Student: A tryptophan in a target loop sits at this binding site, surrounded by binder side chains. The target is isoleucyl-tRNA synthetase from Gammaproteobacteria, and the design is a 93-residue minibinder.

Target: MRFWDELLKVRGEVNKVIEQARADKKVGGSLEAAVTLYAEPELSAKLTALGDELRFVLLTSGATVADYNDAPADAQQSEVLKGLKVALSKAEGEKCPRCWHYTQDVGKVAEHAEICGRCVSNVAGDGEKRKFA

Starting design: SSKEARKEIKNLFETYEELFEKYMPGAKKEVEKNLKKLEKVPDKDLKKFFEKDFKKFFLKGLKHMSKKQKKIAKRMYRIHERMMEEMFKQLNQ

This is the structural model for those sequences.
Amino acid sequence: MRFWDELLKVRGEVNKVIEQARADKKVGGSLEAAVTLYAEPELSAKLTALGDELRFVLLTSGATVADYNDAPADAQQSEVLKGLKVALSKAEGEKCPRCWHYTQDVGKVAEHAEICGRCVSNVAGDGEKRKFA
Amino acid sequence: SSKEARKEIKNLFETYEELFEKYMPGAKKEVEKNLKKLEKVPDKDLKKFFEKDFKKFFLKGLKHMSKKQKKIAKRMYRIHERMMEEMFKQLNQ
Repeated sequence: MRFWDELLKVRGEVNKVIEQARADKKVGGSLEAAVTLYAEPELSAKLTALGDELRFVLLTSGATVADYNDAPADAQQSEVLKGLKVALSKAEGEKCPRCWHYTQDVGKVAEHAEICGRCVSNVAGDGEKRKFA
Repeated sequence: SSKEARKEIKNLFETYEELFEKYMPGAKKEVEKNLKKLEKVPDKDLKKFFEKDFKKFFLKGLKHMSKKQKKIAKRMYRIHERMMEEMFKQLNQ
């Protein structure tokens, strides 16, 4: 299976969790959500290789990859990817006005005190740092 | 499946509405119009609808953004465009 096929399945499962959280009024939109992907080793390695761009693929404020066996009881078991459980939390920190994600590093770079560190890197670069295949 | 593709197109419109809401006053109405149109699009035309109508909406919203915001929004758009291209390929298999 091509990695893109797996990635689309992961995104579909995340969307299900976010839709439920929106229905339960836990979040207003996907950019208010952070997710943790509890994945078995092969999938975990592939997701980790995306680095910071995983959150753009998922349309979430944050995305963390963890060991499948560390999943808490309330993590949602994927029926499509049996080696994946998804947990959702409300995003922490301050909303970056440039990328619209919540993060705790907003204002940590003096030249750009009103944006997060990742936006500083993207603004300073010419877009050559694309890790997304 | 075409059901998954429709759901994803709807999700993209809603998420980009959230991005554009405070900068493009008509964003909510534009999304509602496109979602109503989407309901009537046949499965065979979903790719064309995304490539034309979603792109048109995105470009409208992009005009209201600063140069720095445009750079990030375009990067997000390219990722989601690749995602949708892969979904449409799976529908044709």

What does mutating binder Arg75 to Trp do?

Tutor: Predicted binding is unchanged. All structures and outcomes here come from calculation, not experiment. Arg75, in helix 4, forms a salt bridge with target Glu53 but lies against the similarly charged target Arg130. The tryptophan cannot be placed reliably, and the starting design stays.

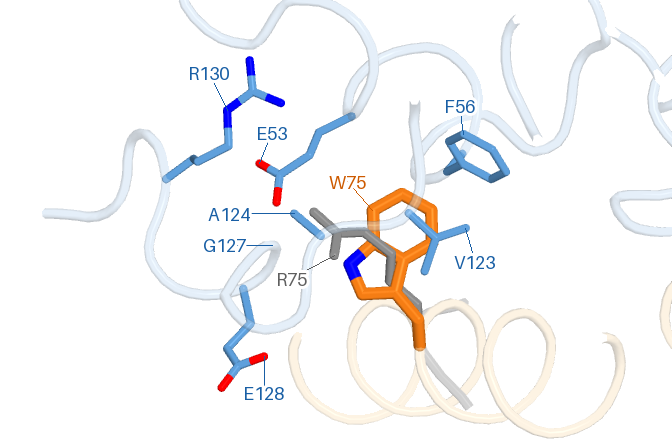
Arg75 to Trp, with the old side chain gray, the new one orange, and target residues including Glu53, Phe56 and Arg130 blue. Dashes in these pictures mark polar contacts in a single prediction; some don't hold up in repeat predictions, and the text doesn't count them.

Student: What about Glu8 to Lys, in helix 1?

Tutor: This design is predicted to bind more weakly and is dropped. Glu8 makes a salt bridge with target Arg11 and a hydrogen bond to target Asn15. Losing them may be the cost, though the lysine's position is uncertain.

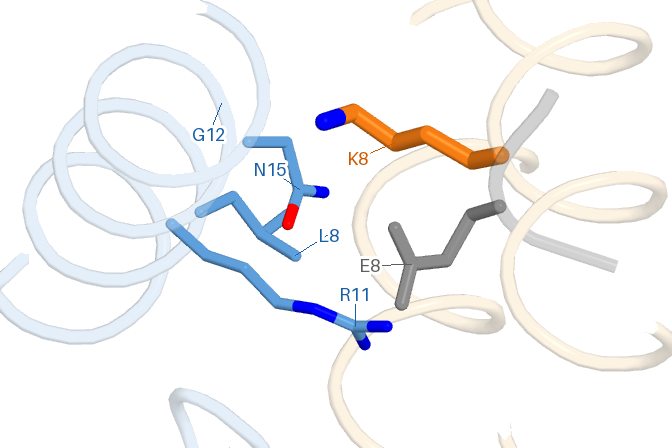
Glu8 to Lys, with target Arg11 and Asn15.

Student: And Glu14 to Arg, on the same helix?

Tutor: It is predicted to be neutral, so Glu14 stays. The arginine's placement is unclear, but the glutamate's salt bridge with target Arg22 appears dispensable.

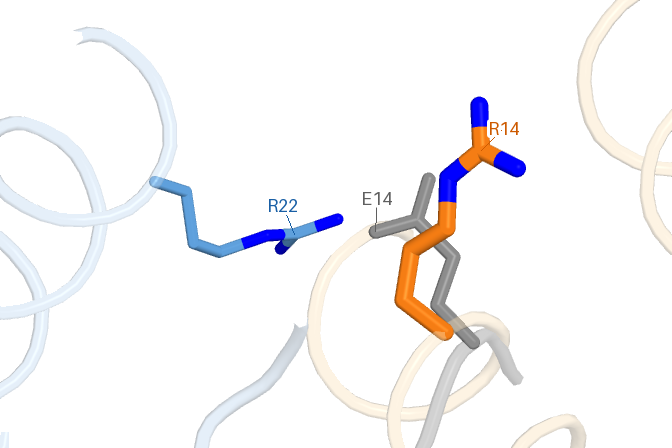
Glu14 to Arg, with target Arg22.

Student: How do Met65 to Leu and Ile72 to Glu fare together?

Tutor: Predicted binding is improved, making this the best design so far. Leu65, in a loop, rests on target Trp100 as methionine does. In helix 4, Glu72 keeps isoleucine's packing against target Arg98 and Cys99, touches Trp100, and adds salt bridges to Arg98 and Arg118. An acid plausibly suits this basic patch, but neither mutation is tested alone.

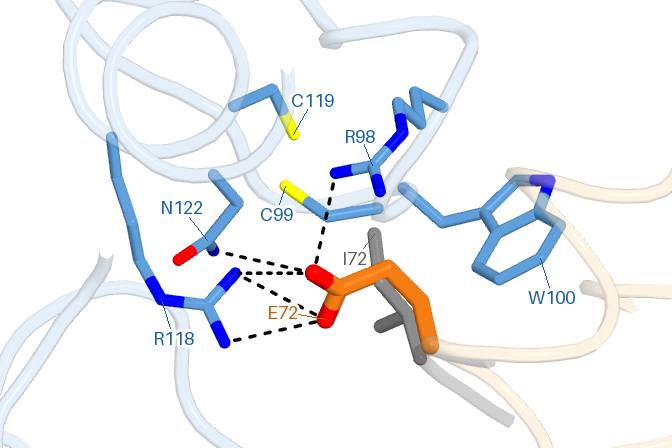
Ile72 to Glu, with target Arg98, Cys99, Trp100 and Arg118.

Student: With those carried forward, what does Lys71 to His do?

Tutor: It leaves predicted binding unchanged and is not kept. Either side chain at this helix 4 position only grazes target Arg98.

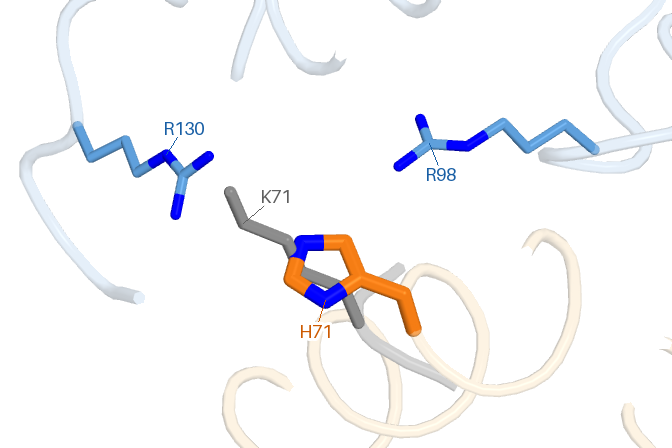
Lys71 to His, with target Arg98 and Arg130.

Student: What about Arg75 to Lys?

Tutor: This is also predicted to be neutral, and arginine stays. In this design it pairs with target Glu53 and Glu128 while sitting near the positive Arg118 and Arg130. Lysine holds no lasting contact, so lost attraction and relieved repulsion may cancel.

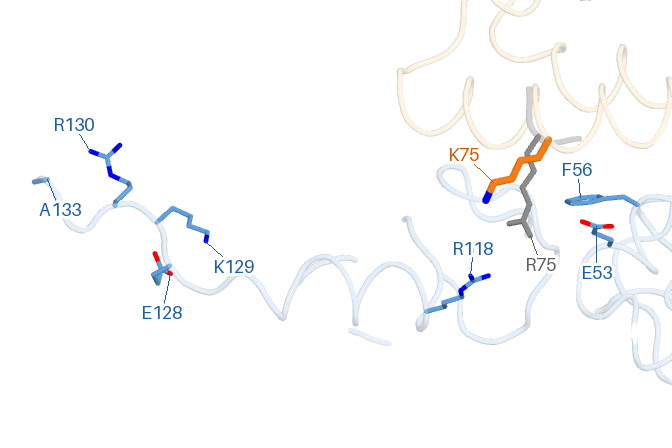
Arg75 to Lys, with target Glu53, Arg118, Glu128 and Arg130.

Student: And His80 to Gln, in helix 4?

Tutor: The design is predicted to bind much more tightly and becomes the best so far. Like histidine, glutamine hydrogen-bonds to the backbone of target Phe56 and lies against Leu59, but it also bonds to target Arg11. Its amide can donate and accept hydrogen bonds at once, which probably suits these two partners.

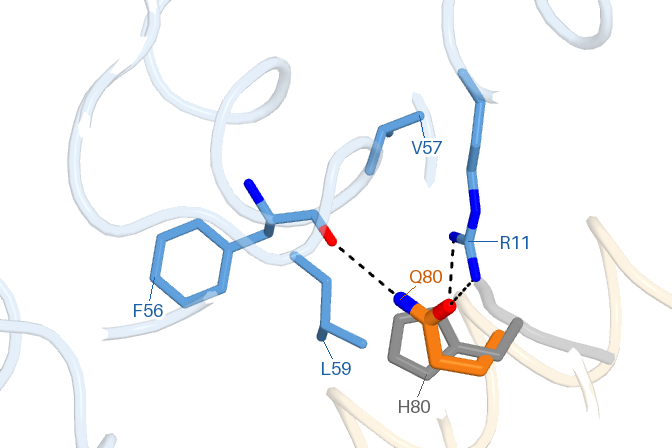
His80 to Gln, with target Arg11, Phe56 and Leu59.

Student: What does Arg75 to Trp do in this design?

Tutor: Here it is predicted to be beneficial, and it is kept. The salt bridges to target Glu53 and Glu128 go, along with the repulsion from Arg118 and Arg130. The broad ring settles against target Glu53, Phe56 and Arg130, and binder Glu72 gains a salt bridge to Arg130. Since this mutation is neutral in the first round, its benefit seems to depend on the intervening changes, perhaps Glu72.

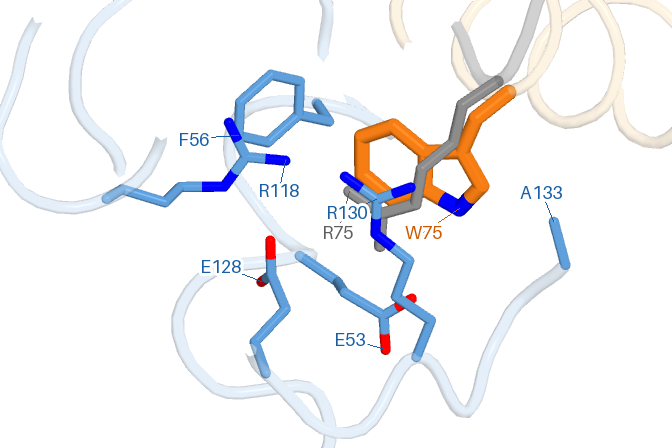
Arg75 to Trp, with target Glu53, Phe56 and Arg130.

Student: How does Glu72 to Arg fare?

Tutor: Predicted binding is greatly reduced, so Glu72 stays. Arginine still touches target Arg98 and Cys99, but the salt bridges to Arg98, Arg118 and Arg130 disappear. That supports the idea that this patch favors a negative charge.

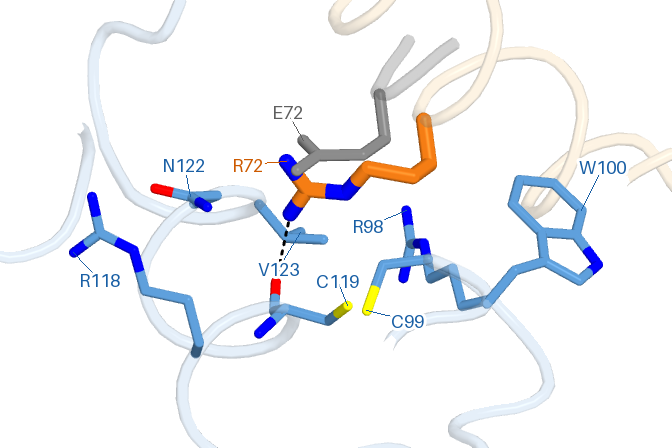
Glu72 to Arg, with target Arg98, Cys99 and Arg118.

Student: What about Glu4 to Lys, in helix 1?

Tutor: Predicted binding is improved, and Lys4 joins the best design so far. Neither residue has a stable contact with the target, so the contacts do not explain the gain.

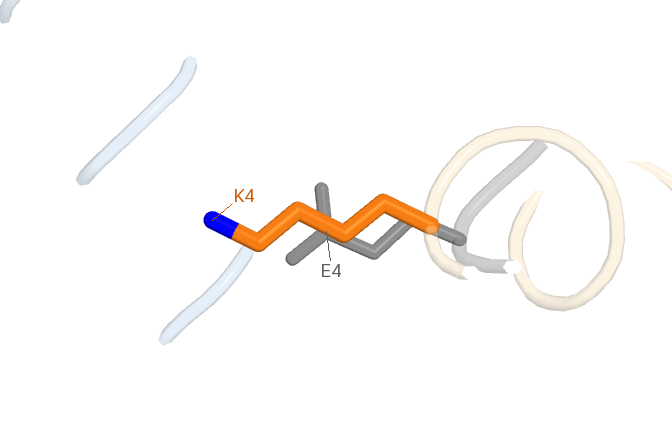
Glu4 to Lys, with no target residue close enough to draw.

Student: And Leu19 to Gly together with Trp75 to Val?

Tutor: The pair is predicted to be strongly deleterious and is discarded. Leu19, in helix 1, nestles against target Trp100 and hydrogen-bonds to it through the binder backbone, whereas glycine hardly reaches it. Val75 retains contact with target Arg130 but loses Glu53 and Phe56. Both mutations remove packing surface, and either could be responsible.

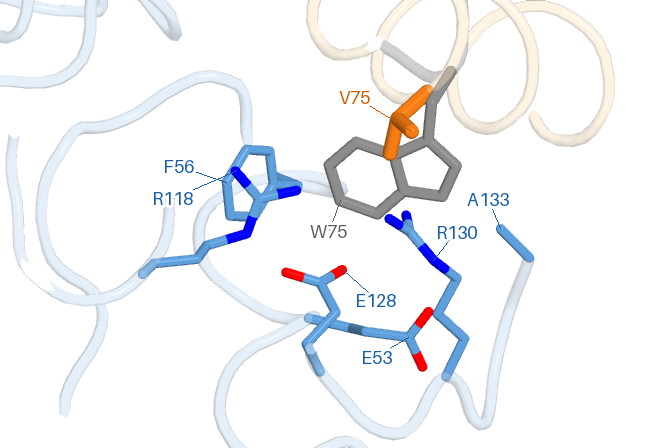
Trp75 to Val, with target Glu53, Phe56 and Arg130.

Student: What happens with Asn11 to Leu plus Trp75 to Arg?

Tutor: This design is predicted to bind much more weakly, so neither is kept. Position 11, in helix 1, only skims the target with either residue. Arg75 regains its salt bridges to target Glu53 and Glu128, but gives up Phe56 and puts positive charge back beside Arg118 and Arg130. That looks the likelier cause, though this round cannot separate the two.

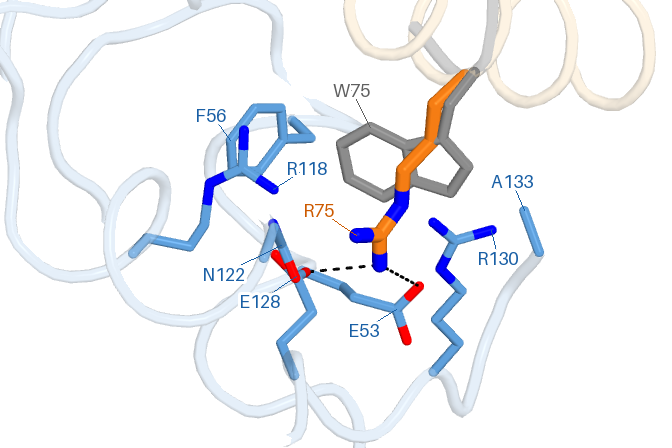
Trp75 to Arg, with target Glu53, Arg118, Glu128 and Arg130.

Student: And Glu81 to Lys, in helix 4?

Tutor: Predicted binding is unchanged, and Glu81 stays. Neither side chain engages the target consistently.

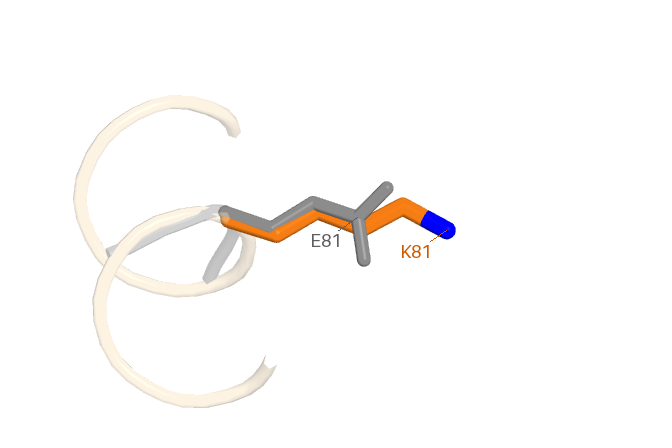
Glu81 to Lys, with no target residue close enough to draw.

Student: What does Trp75 to Arg do alone?

Tutor: Predicted binding is sharply reduced, so tryptophan stays. Arginine again trades packing on target Phe56 for salt bridges to Glu53 and Glu128, with like charges nearby. This mutation could thus account for the loss seen alongside Asn11 to Leu. In this design, a large uncharged ring appears worth more than those salt bridges.

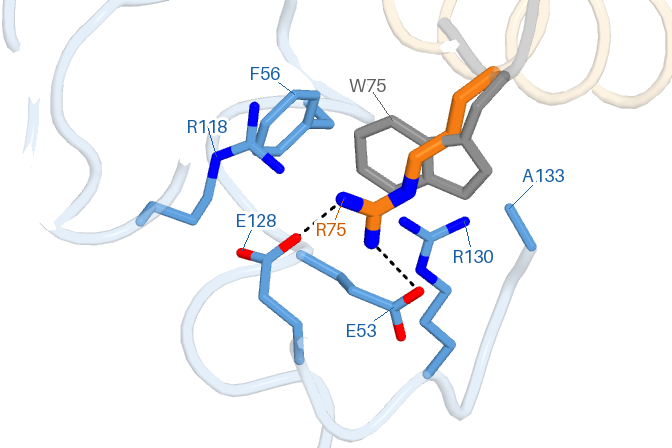
Trp75 to Arg, with target Glu53, Phe56, Glu128 and Arg130.

Student: How does Glu8 to Lys fare in the best design so far?

Tutor: This time it is predicted to be neutral, and it is not adopted. Lysine still lies against target Arg11, but like charges replace the salt bridge, and the hydrogen bond to Asn15 is lost. New hydrogen bonds from binder Asn11 to target Ser30, and from binder Gln80 to the backbone of target Val57, may compensate. That could be why the loss seen in the starting design does not recur.

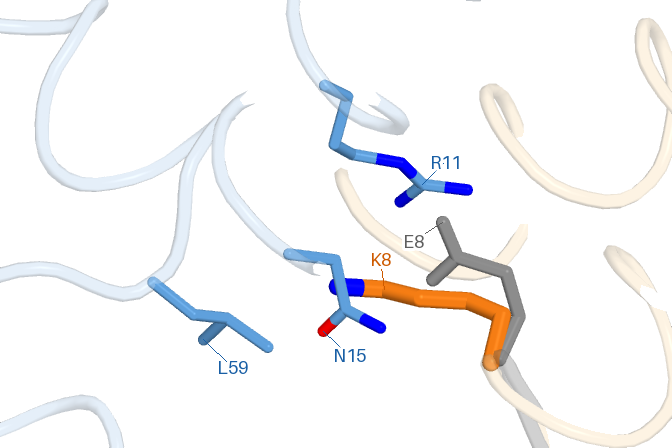
Glu8 to Lys, with target Arg11, Asn15 and Leu59.

Student: And Glu14 to Arg in this design?

Tutor: Predicted binding is again unchanged, and Glu14 stays. The salt bridge with target Arg22 gives way to neighboring positive charges, which suggests that this pairing contributes little.

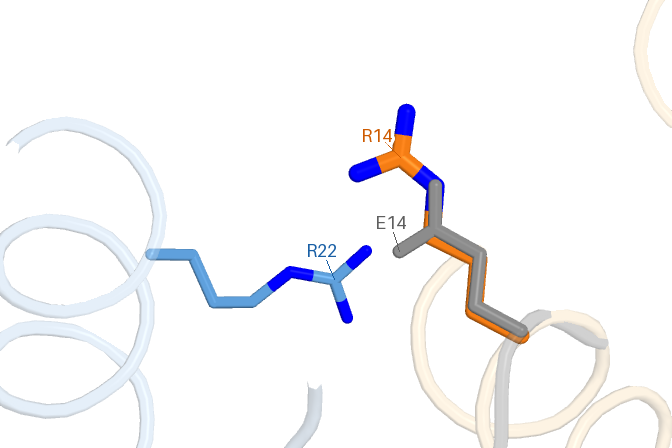
Glu14 to Arg, with target Arg22.

Student: Which design is best overall?

Tutor: The one carrying Glu4 to Lys, Met65 to Leu, Ile72 to Glu, Arg75 to Trp and His80 to Gln. It is predicted to bind much more tightly than the start, and its interface is modelled with confidence.

Final design: SSKKARKEIKNLFETYEELFEKYMPGAKKEVEKNLKKLEKVPDKDLKKFFEKDFKKFFLKGLKHLSKKQKKEAKWMYRIQERMMEEMFKQLNQ

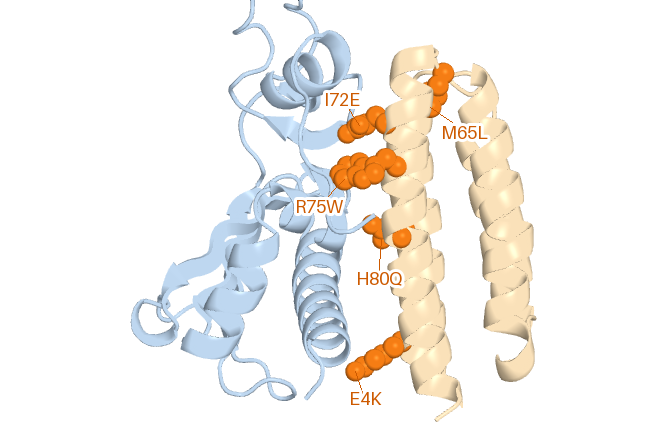
The final complex, with the target pale blue, the binder pale orange and the mutated side chains as orange spheres.

Student: So what does this target want from a binder?

Tutor: The predictions favor an interface carried mainly by helix 4. Binder position 72 does best with an acid facing target Arg98, Arg118 and Arg130. Position 80 favors an amide that links target Arg11 to the Phe56 backbone. With those in place, position 75 favors a large aromatic ring against target Glu53, Phe56 and Arg130.

In the model, binder Leu19, Leu65 and Met76 gather around target Trp100, while binder Ile79 and Met83 cover target Val57 and Phe132. This suggests keeping them hydrophobic, although none is tested alone. Lysine is favored at binder position 4 for no visible reason, charge matters little at 14 and 81, and the value of Glu8 depends on the rest of the design.

The predictions argue against arginine at 72, against returning to arginine at 75 once the other mutations are present, and against shrinking Leu19 and Trp75 together.